# A helical minibinder against V-type proton ATPase subunit G

Our target was subunit G of the V-type proton ATPase, from flowering plants of the Pentapetalae.

The target's sequence: MASNRVQGGIQQLLTAEQEAQHIVNAAKSAKMARLKQAKEEAEREITEYRAQIEREFQRKVAESSGDSGANVKRLEHETGAKIHHLKTEASRISQDVVVMLLKHVTTVKN

The site lay mainly along a helix in the target's latter half, where hydrophobic side chains ran between charged ones. Facing it were the two helices of a 79-residue minibinder.

The binder's starting sequence: LTEKEKIIKRIRELEGIIGILNGELDALNKLLKASKPGSEAGEGAKATIERAQASVGANTELIRRLERRYAAVEAEEAS

Predicted complex (target, then binder):
């Protein structure tokens, strides 16, 4: 009687781990696909936007000699670098989660 | 895209990252609860939870900075 309940508890744990692995993998795959598409769209839009802003900025510089545009560009660059860093960290965490869950599932009897 | 639209787009990207991290935190908490206290798997899950929570905090902080920048752009347009 007690050994059967221990066996049932172990089976429930293995099922919960498989379910967690499926949830994480599905969520990661869907988020990675959306992030990749959003990144590609953002990069294309940023490139087009920067070209337009550069033309307008050059026209404004020709009319005046102010430096406020350079300060805005510096802040935009710093923000972009921070976003890139945060994306990289999240990706590393996601890889660690996948590895951890797979390792746990595959080493249950070792 | 206007500067405001660009800011909104970056905020949505960061919100997407937070969503992924929150889903992974849910899975890690389940793994931690299923692990023996003091086990290598449990300690690894704890460490990864702390990293994920710190990353959520950092993403949230940048969203707050972008929201302030959005408000500043609105103020400049109104003047």

No experiment stands behind this work; the structures and binding outcomes are all computed predictions. Each trial was compared with the best design so far, the baseline.

## Around the target's Glu76 and Thr79

The first trial put isoleucine in place of Leu62 and tyrosine in place of Arg69, and was flagged as probably far looser than the baseline. Leu62 had rested against the target's Lys82, while Arg69 had made a salt bridge to its Glu76 and a hydrogen bond to its Thr79. The variant could not be placed reliably. Tyrosine lacks the charge for that bridge, but either mutation could have been responsible.

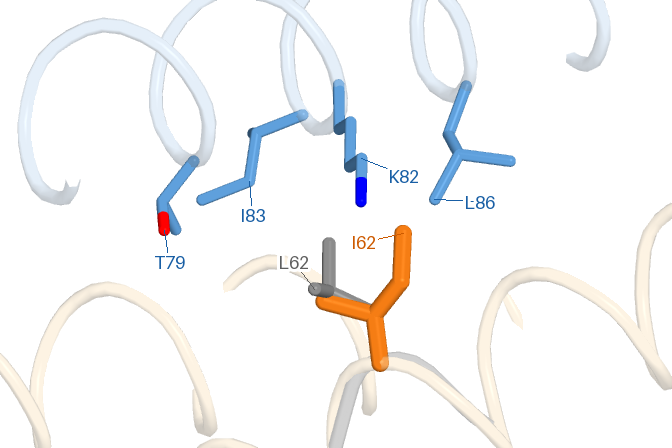
Isoleucine in place of Leu62, with the old side chain gray, the new one orange, and the target's Thr79, Lys82, Ile83 and Leu86 blue. Each close-up shows one of several predicted models, with close polar atoms joined by dashes; only those that persist from model to model count as bonds in the text.

Glycine in place of Leu66, with lysine in place of Arg69, appeared to impair predicted binding severely. Leu66 had only grazed the target's Thr79, and no dependable complex emerged. Glycine can destabilize a helix, and lysine keeps arginine's charge with less reach, so both were suspects.

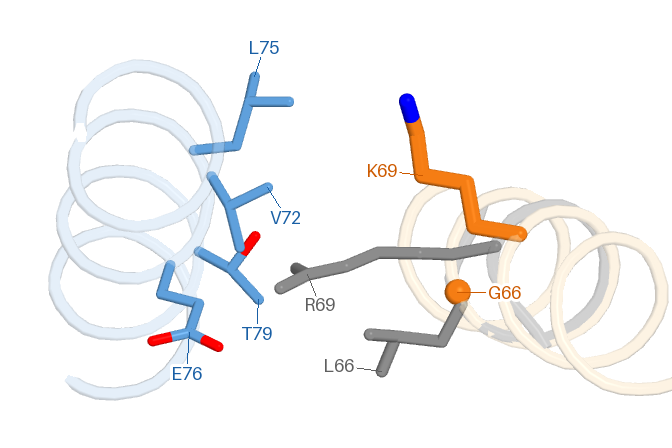
Glycine in place of Leu66 and lysine in place of Arg69, with the target's Val72, Leu75, Glu76 and Thr79.

## The binder's surface and the target's Ser94

Introducing arginine in place of Glu50 left predicted affinity about the same. Neither side chain engaged the target steadily. The binder shifted, its Lys6 settling against the target's Glu76 as its Thr48 left the target's Met100. The starting design remained the baseline.

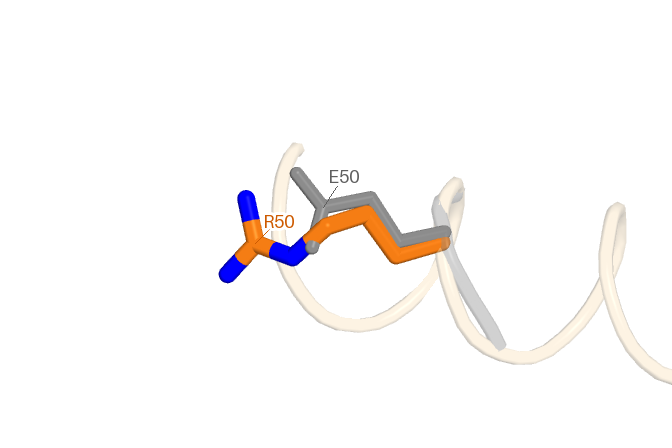
Arginine in place of Glu50, with no target residue close enough to draw.

The binder with isoleucine in place of Glu24 and phenylalanine in place of Leu66 was expected to bind far less avidly than the baseline. Glu24 had hydrogen-bonded to the target's Ser94 and lain against its Val97. Isoleucine cannot make that bond, and phenylalanine might have crowded the target's Thr79, but without a trustworthy structure both ideas remained conjecture.

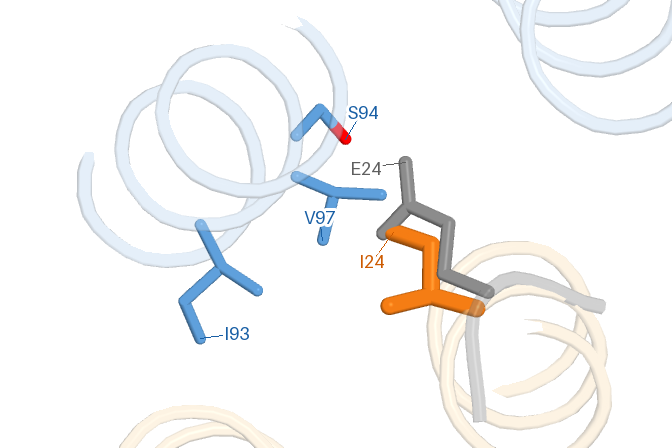
Isoleucine in place of Glu24, with the target's Ile93, Ser94 and Val97.

In silico, asparagine in place of Glu24 raised affinity, and this variant became the baseline. In a shifted pose, asparagine kept the hydrogen bond to the target's Ser94 and the packing against Ser94 and Val97. A shorter, neutral amide may have suited this partly hydrophobic patch, since it costs less than a carboxylate to withdraw from water.

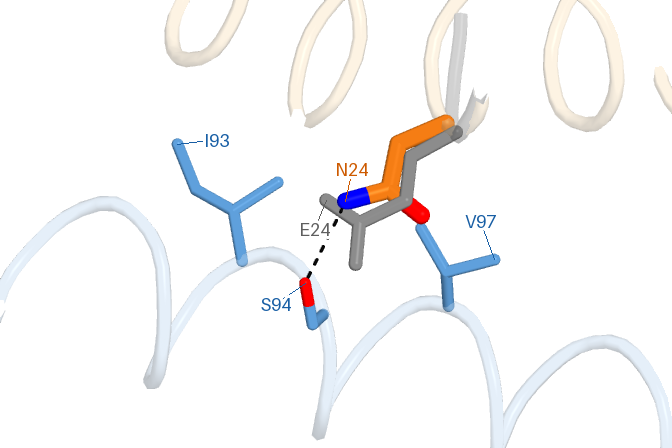
Asparagine in place of Glu24, with the target's Ile93, Ser94 and Val97.

## The periphery and the target's Ile83

The variant with lysine in place of Ala71 probably bound as strongly as the baseline. Neither residue had a lasting partner on the target. The pose moved, separating the binder's Arg51 from the like-charged Arg92 of the target, with no evident benefit.

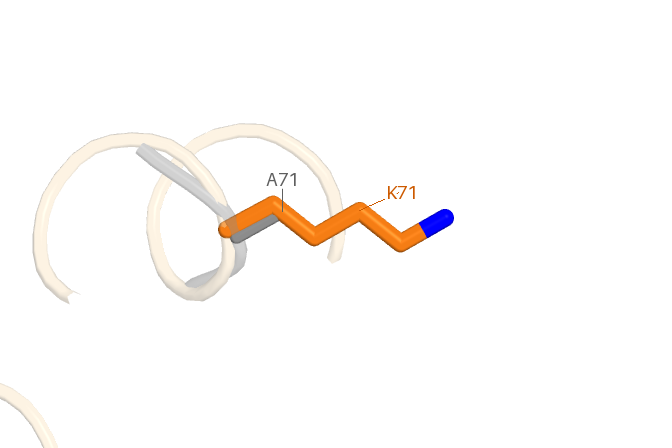
Lysine in place of Ala71, with no target residue close enough to draw.

Glutamine in place of Ile11, with aspartate in place of Ala71, was flagged as probably indistinguishable from the baseline. Both positions stayed outside the interface. A shift brought the binder's Glu13 against the target's Lys87, and Leu62 against the target's Ile83, so added contacts did not guarantee a gain.

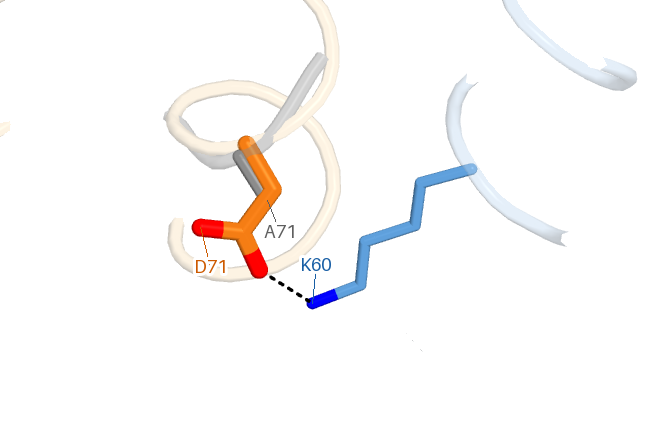
Aspartate in place of Ala71, with the target's Lys60.

Leucine in place of Asp26 appeared to have no effect on modelled binding. Although the pose changed, neither residue held on to the target, so the new hydrophobic side chain presumably had little to bury itself against.

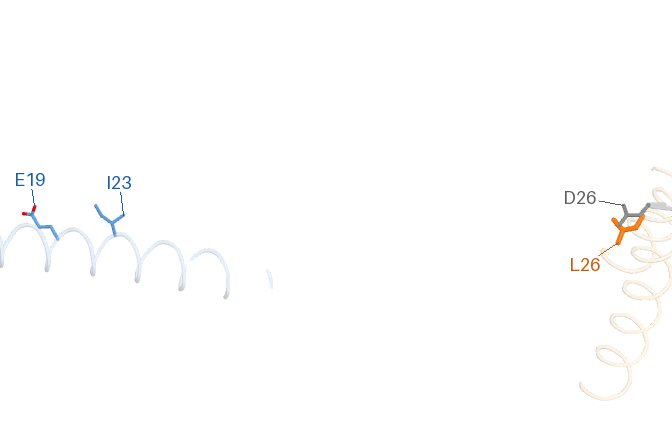
Leucine in place of Asp26, with the target's Glu19 and Ile23.

Introducing methionine in place of Leu14 and tryptophan in place of Ile63 sharply decreased predicted affinity. Methionine still met the target's Ile83, as leucine had, and position 63 stayed out of steady contact. The contacts did not explain the loss. Perhaps the bulky tryptophan or the more flexible methionine disturbed the binder's own packing, and with it the pose, which shifted.

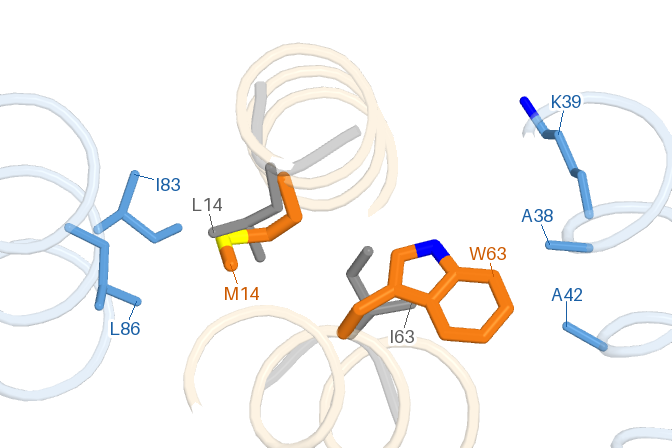
Methionine in place of Leu14 and tryptophan in place of Ile63, with the target's Ala38, Lys39, Ala42, Ile83 and Leu86.

The binder with aspartate in place of Glu3 and glutamate in place of Lys30 was expected to bind as avidly as the baseline. Neither original residue had a steady partner. Now Glu30 formed a salt bridge with the target's Lys31, while Asp3 sat near the negative charge of its Glu76. As the binder moved, Glu13 reached the target's Tyr49 and Leu21 left the target's Ile93. Gains and losses may have cancelled.

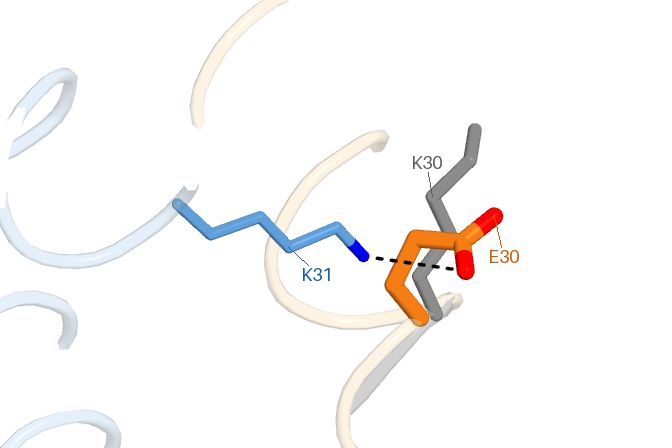
Glutamate in place of Lys30, with the target's Lys31.

## From the target's Lys82 to its Ser94

In silico, alanine in place of Glu61, with glutamate in place of Arg65, raised affinity, and both mutations joined Asn24 in the baseline. Arg65 had been close to the target's positively charged Lys82; Glu65 had no steady contact, nor did either residue at 61. In the shifted pose, Ser55 and Arg69 gained hydrogen bonds to the target's Glu89 and Thr79, respectively, while Arg51 left the target's Glu89 and Arg92. Relief of charge repulsion was a plausible reason, though neither mutation was tested alone.

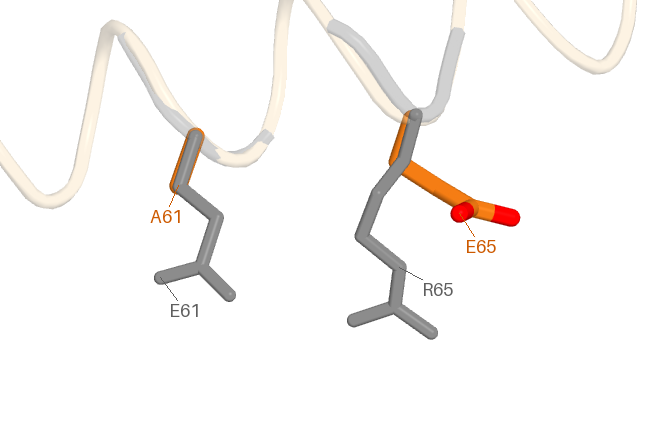
Alanine in place of Glu61 and glutamate in place of Arg65, with no target residue close enough to draw.

On this new baseline, the variant with arginine in place of Glu50 probably bound just as strongly. Position 50 again found no partner, and the binder's Ser55 lost its packing against the target's Glu89 at no apparent cost.

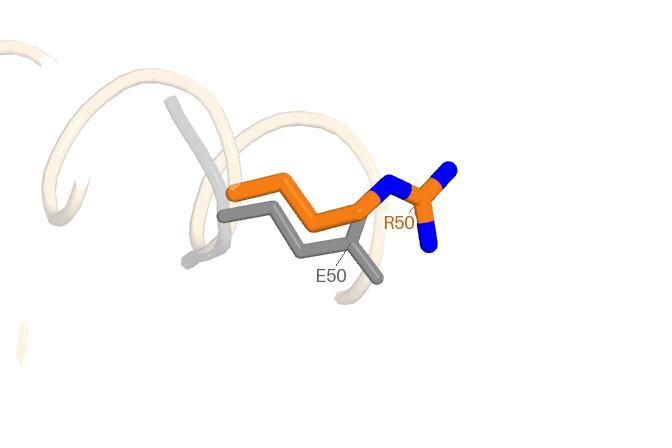
Arginine in place of Glu50, with no target residue near enough to show.

Leucine in place of Ile17 came out as probably indistinguishable from the baseline. Both isomers lay against the target's Leu86 and Lys87, suggesting that either hydrophobic shape fitted. The target's Glu89 traded its contacts with the binder's Ser55 for a salt bridge to Arg51. Isoleucine stayed.

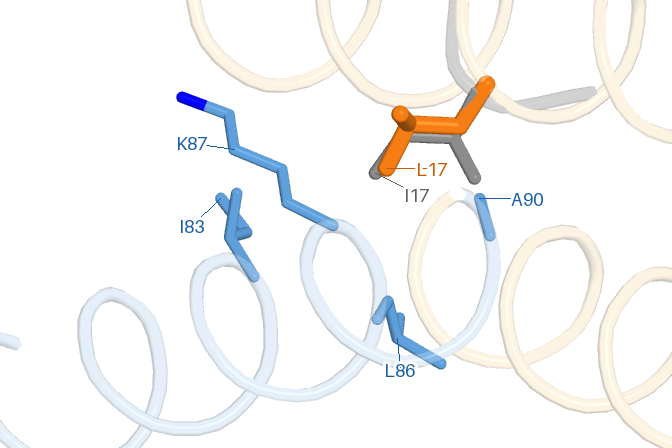
Leucine in place of Ile17, with the target's Ile83, Leu86, Lys87 and Ala90.

Glutamine in place of Ile20, with tyrosine in place of Asn59, appeared to impair predicted binding greatly. Ile20 had merely brushed the target's Ser94, and Asn59 had nestled against its Leu86. The variant's placement was uncertain. Tyrosine may have been too large for that space, although the mutation at 20 could also have mattered.

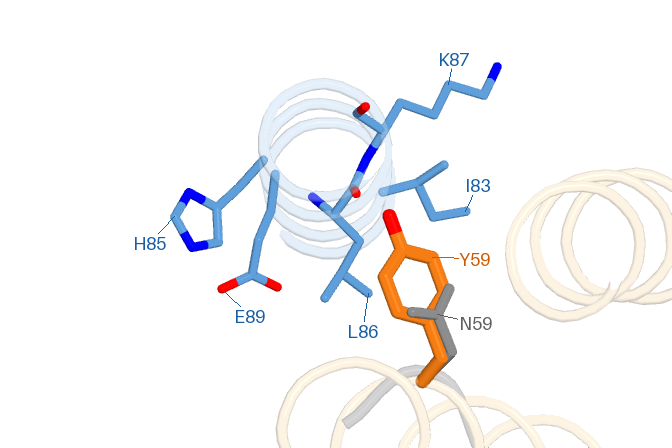
Tyrosine in place of Asn59, with the target's Ile83, His85, Leu86, Lys87 and Glu89.

Introducing asparagine in place of Ser55 and isoleucine in place of Asn59 decreased computed affinity. Asn55 still touched the target's Glu89, but the hydrogen bond went from that residue to the backbone of the target's Leu86. Ile59 kept the contact with Leu86, while a shift drew the binder's Asn24 off the target's Ile93. Added bulk or branching may have unsettled the fit.

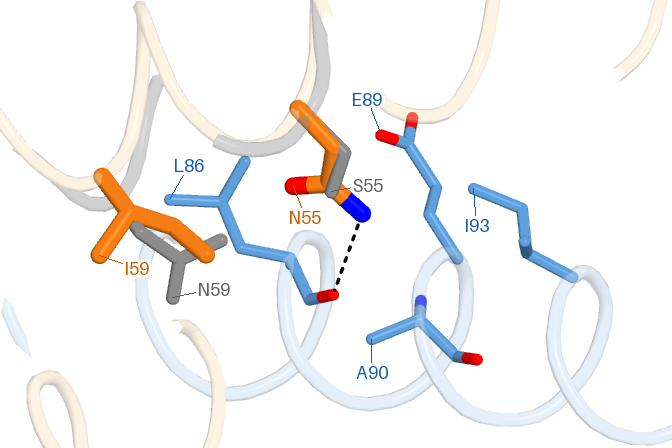
Asparagine in place of Ser55 and isoleucine in place of Asn59, with the target's Leu86, Glu89, Ala90 and Ile93.

The binder with aspartate in place of Ile20 and proline in place of Leu21 was expected to bind much less avidly than the baseline. Leu21 had covered the target's Ala90 and Ile93, beside Ile20's glancing contact, and no convincing arrangement was found for the variant. Proline probably disrupted the first helix, and the new charge next to it may have added to the damage.

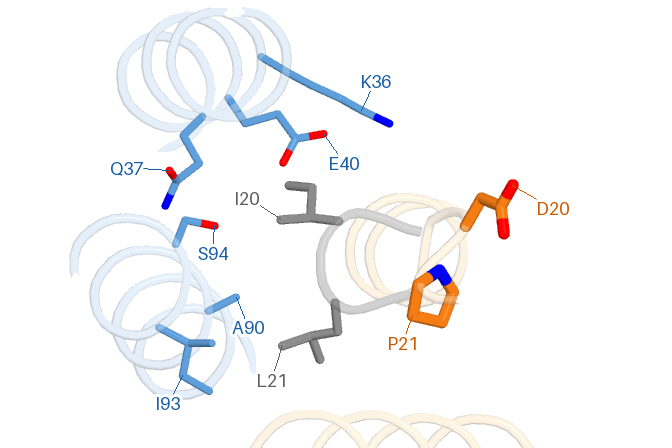
Aspartate in place of Ile20 and proline in place of Leu21, with target residues including Ala90, Ile93 and Ser94.

## Between the target's Glu76 and Ile83

In silico, aspartate in place of Arg10 raised affinity, and the mutation was kept. In the baseline, Arg10 had bridged to the target's Glu76 and leaned on its Ile83; aspartate kept only the latter contact. The binder's Glu3 and Glu13 gained packing against the target's Val72 and Ile83, respectively, although Lys6 neared the target's like-charged Lys73 and Ser55 lost packing against the target's Glu89. The new packing may have outweighed the lost bridge, but the contacts did not settle the matter.

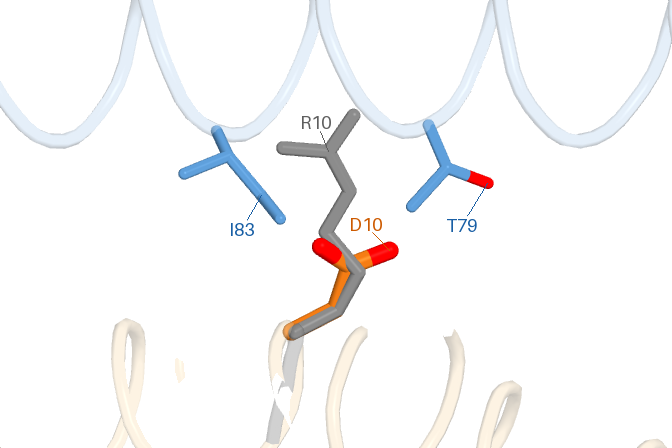
Aspartate in place of Arg10, with the target's Thr79 and Ile83.

## The whole interface

The best design carried Asp10, Asn24, Ala61 and Glu65, and was predicted to bind far better than the start.

Its sequence: LTEKEKIIKDIRELEGIIGILNGNLDALNKLLKASKPGSEAGEGAKATIERAQASVGANTALIRELERRYAAVEAEEAS

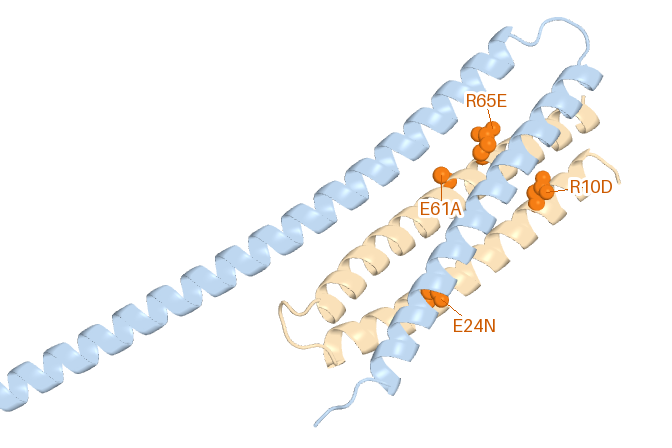
The final complex, with the target pale blue, the binder pale orange, and side chains that differ from the start as orange spheres.

So what did this target want? On the binder's first helix, the predictions favored aliphatic side chains at 14, 17, 21, 28 and 31, following the target from Ile83 to His104. They preferred a neutral hydrogen-bonding amide at 24, facing the target's Ser94, and aspartate over arginine at 10.

On the second helix, they favored compact polar residues at 55 and 59, opposite the target's Glu89 and Leu86, and alanine at 61 together with glutamate at 65. The favored design kept leucines at 62 and 66 against the target's Lys82 and Thr79, and Arg69 against its Leu75. Salt bridges joined the binder's Lys6, Glu13, Arg51 and Arg68 to the target's Glu76, Lys87, Asp96 and Glu54, respectively.

Mutations at binder positions 26, 50 and 71 made little difference. With the caution that the evidence came from paired mutations, the predictions argued against proline or glycine within the helices, large aromatics on the second helix, and positive charge beside the target's Lys82.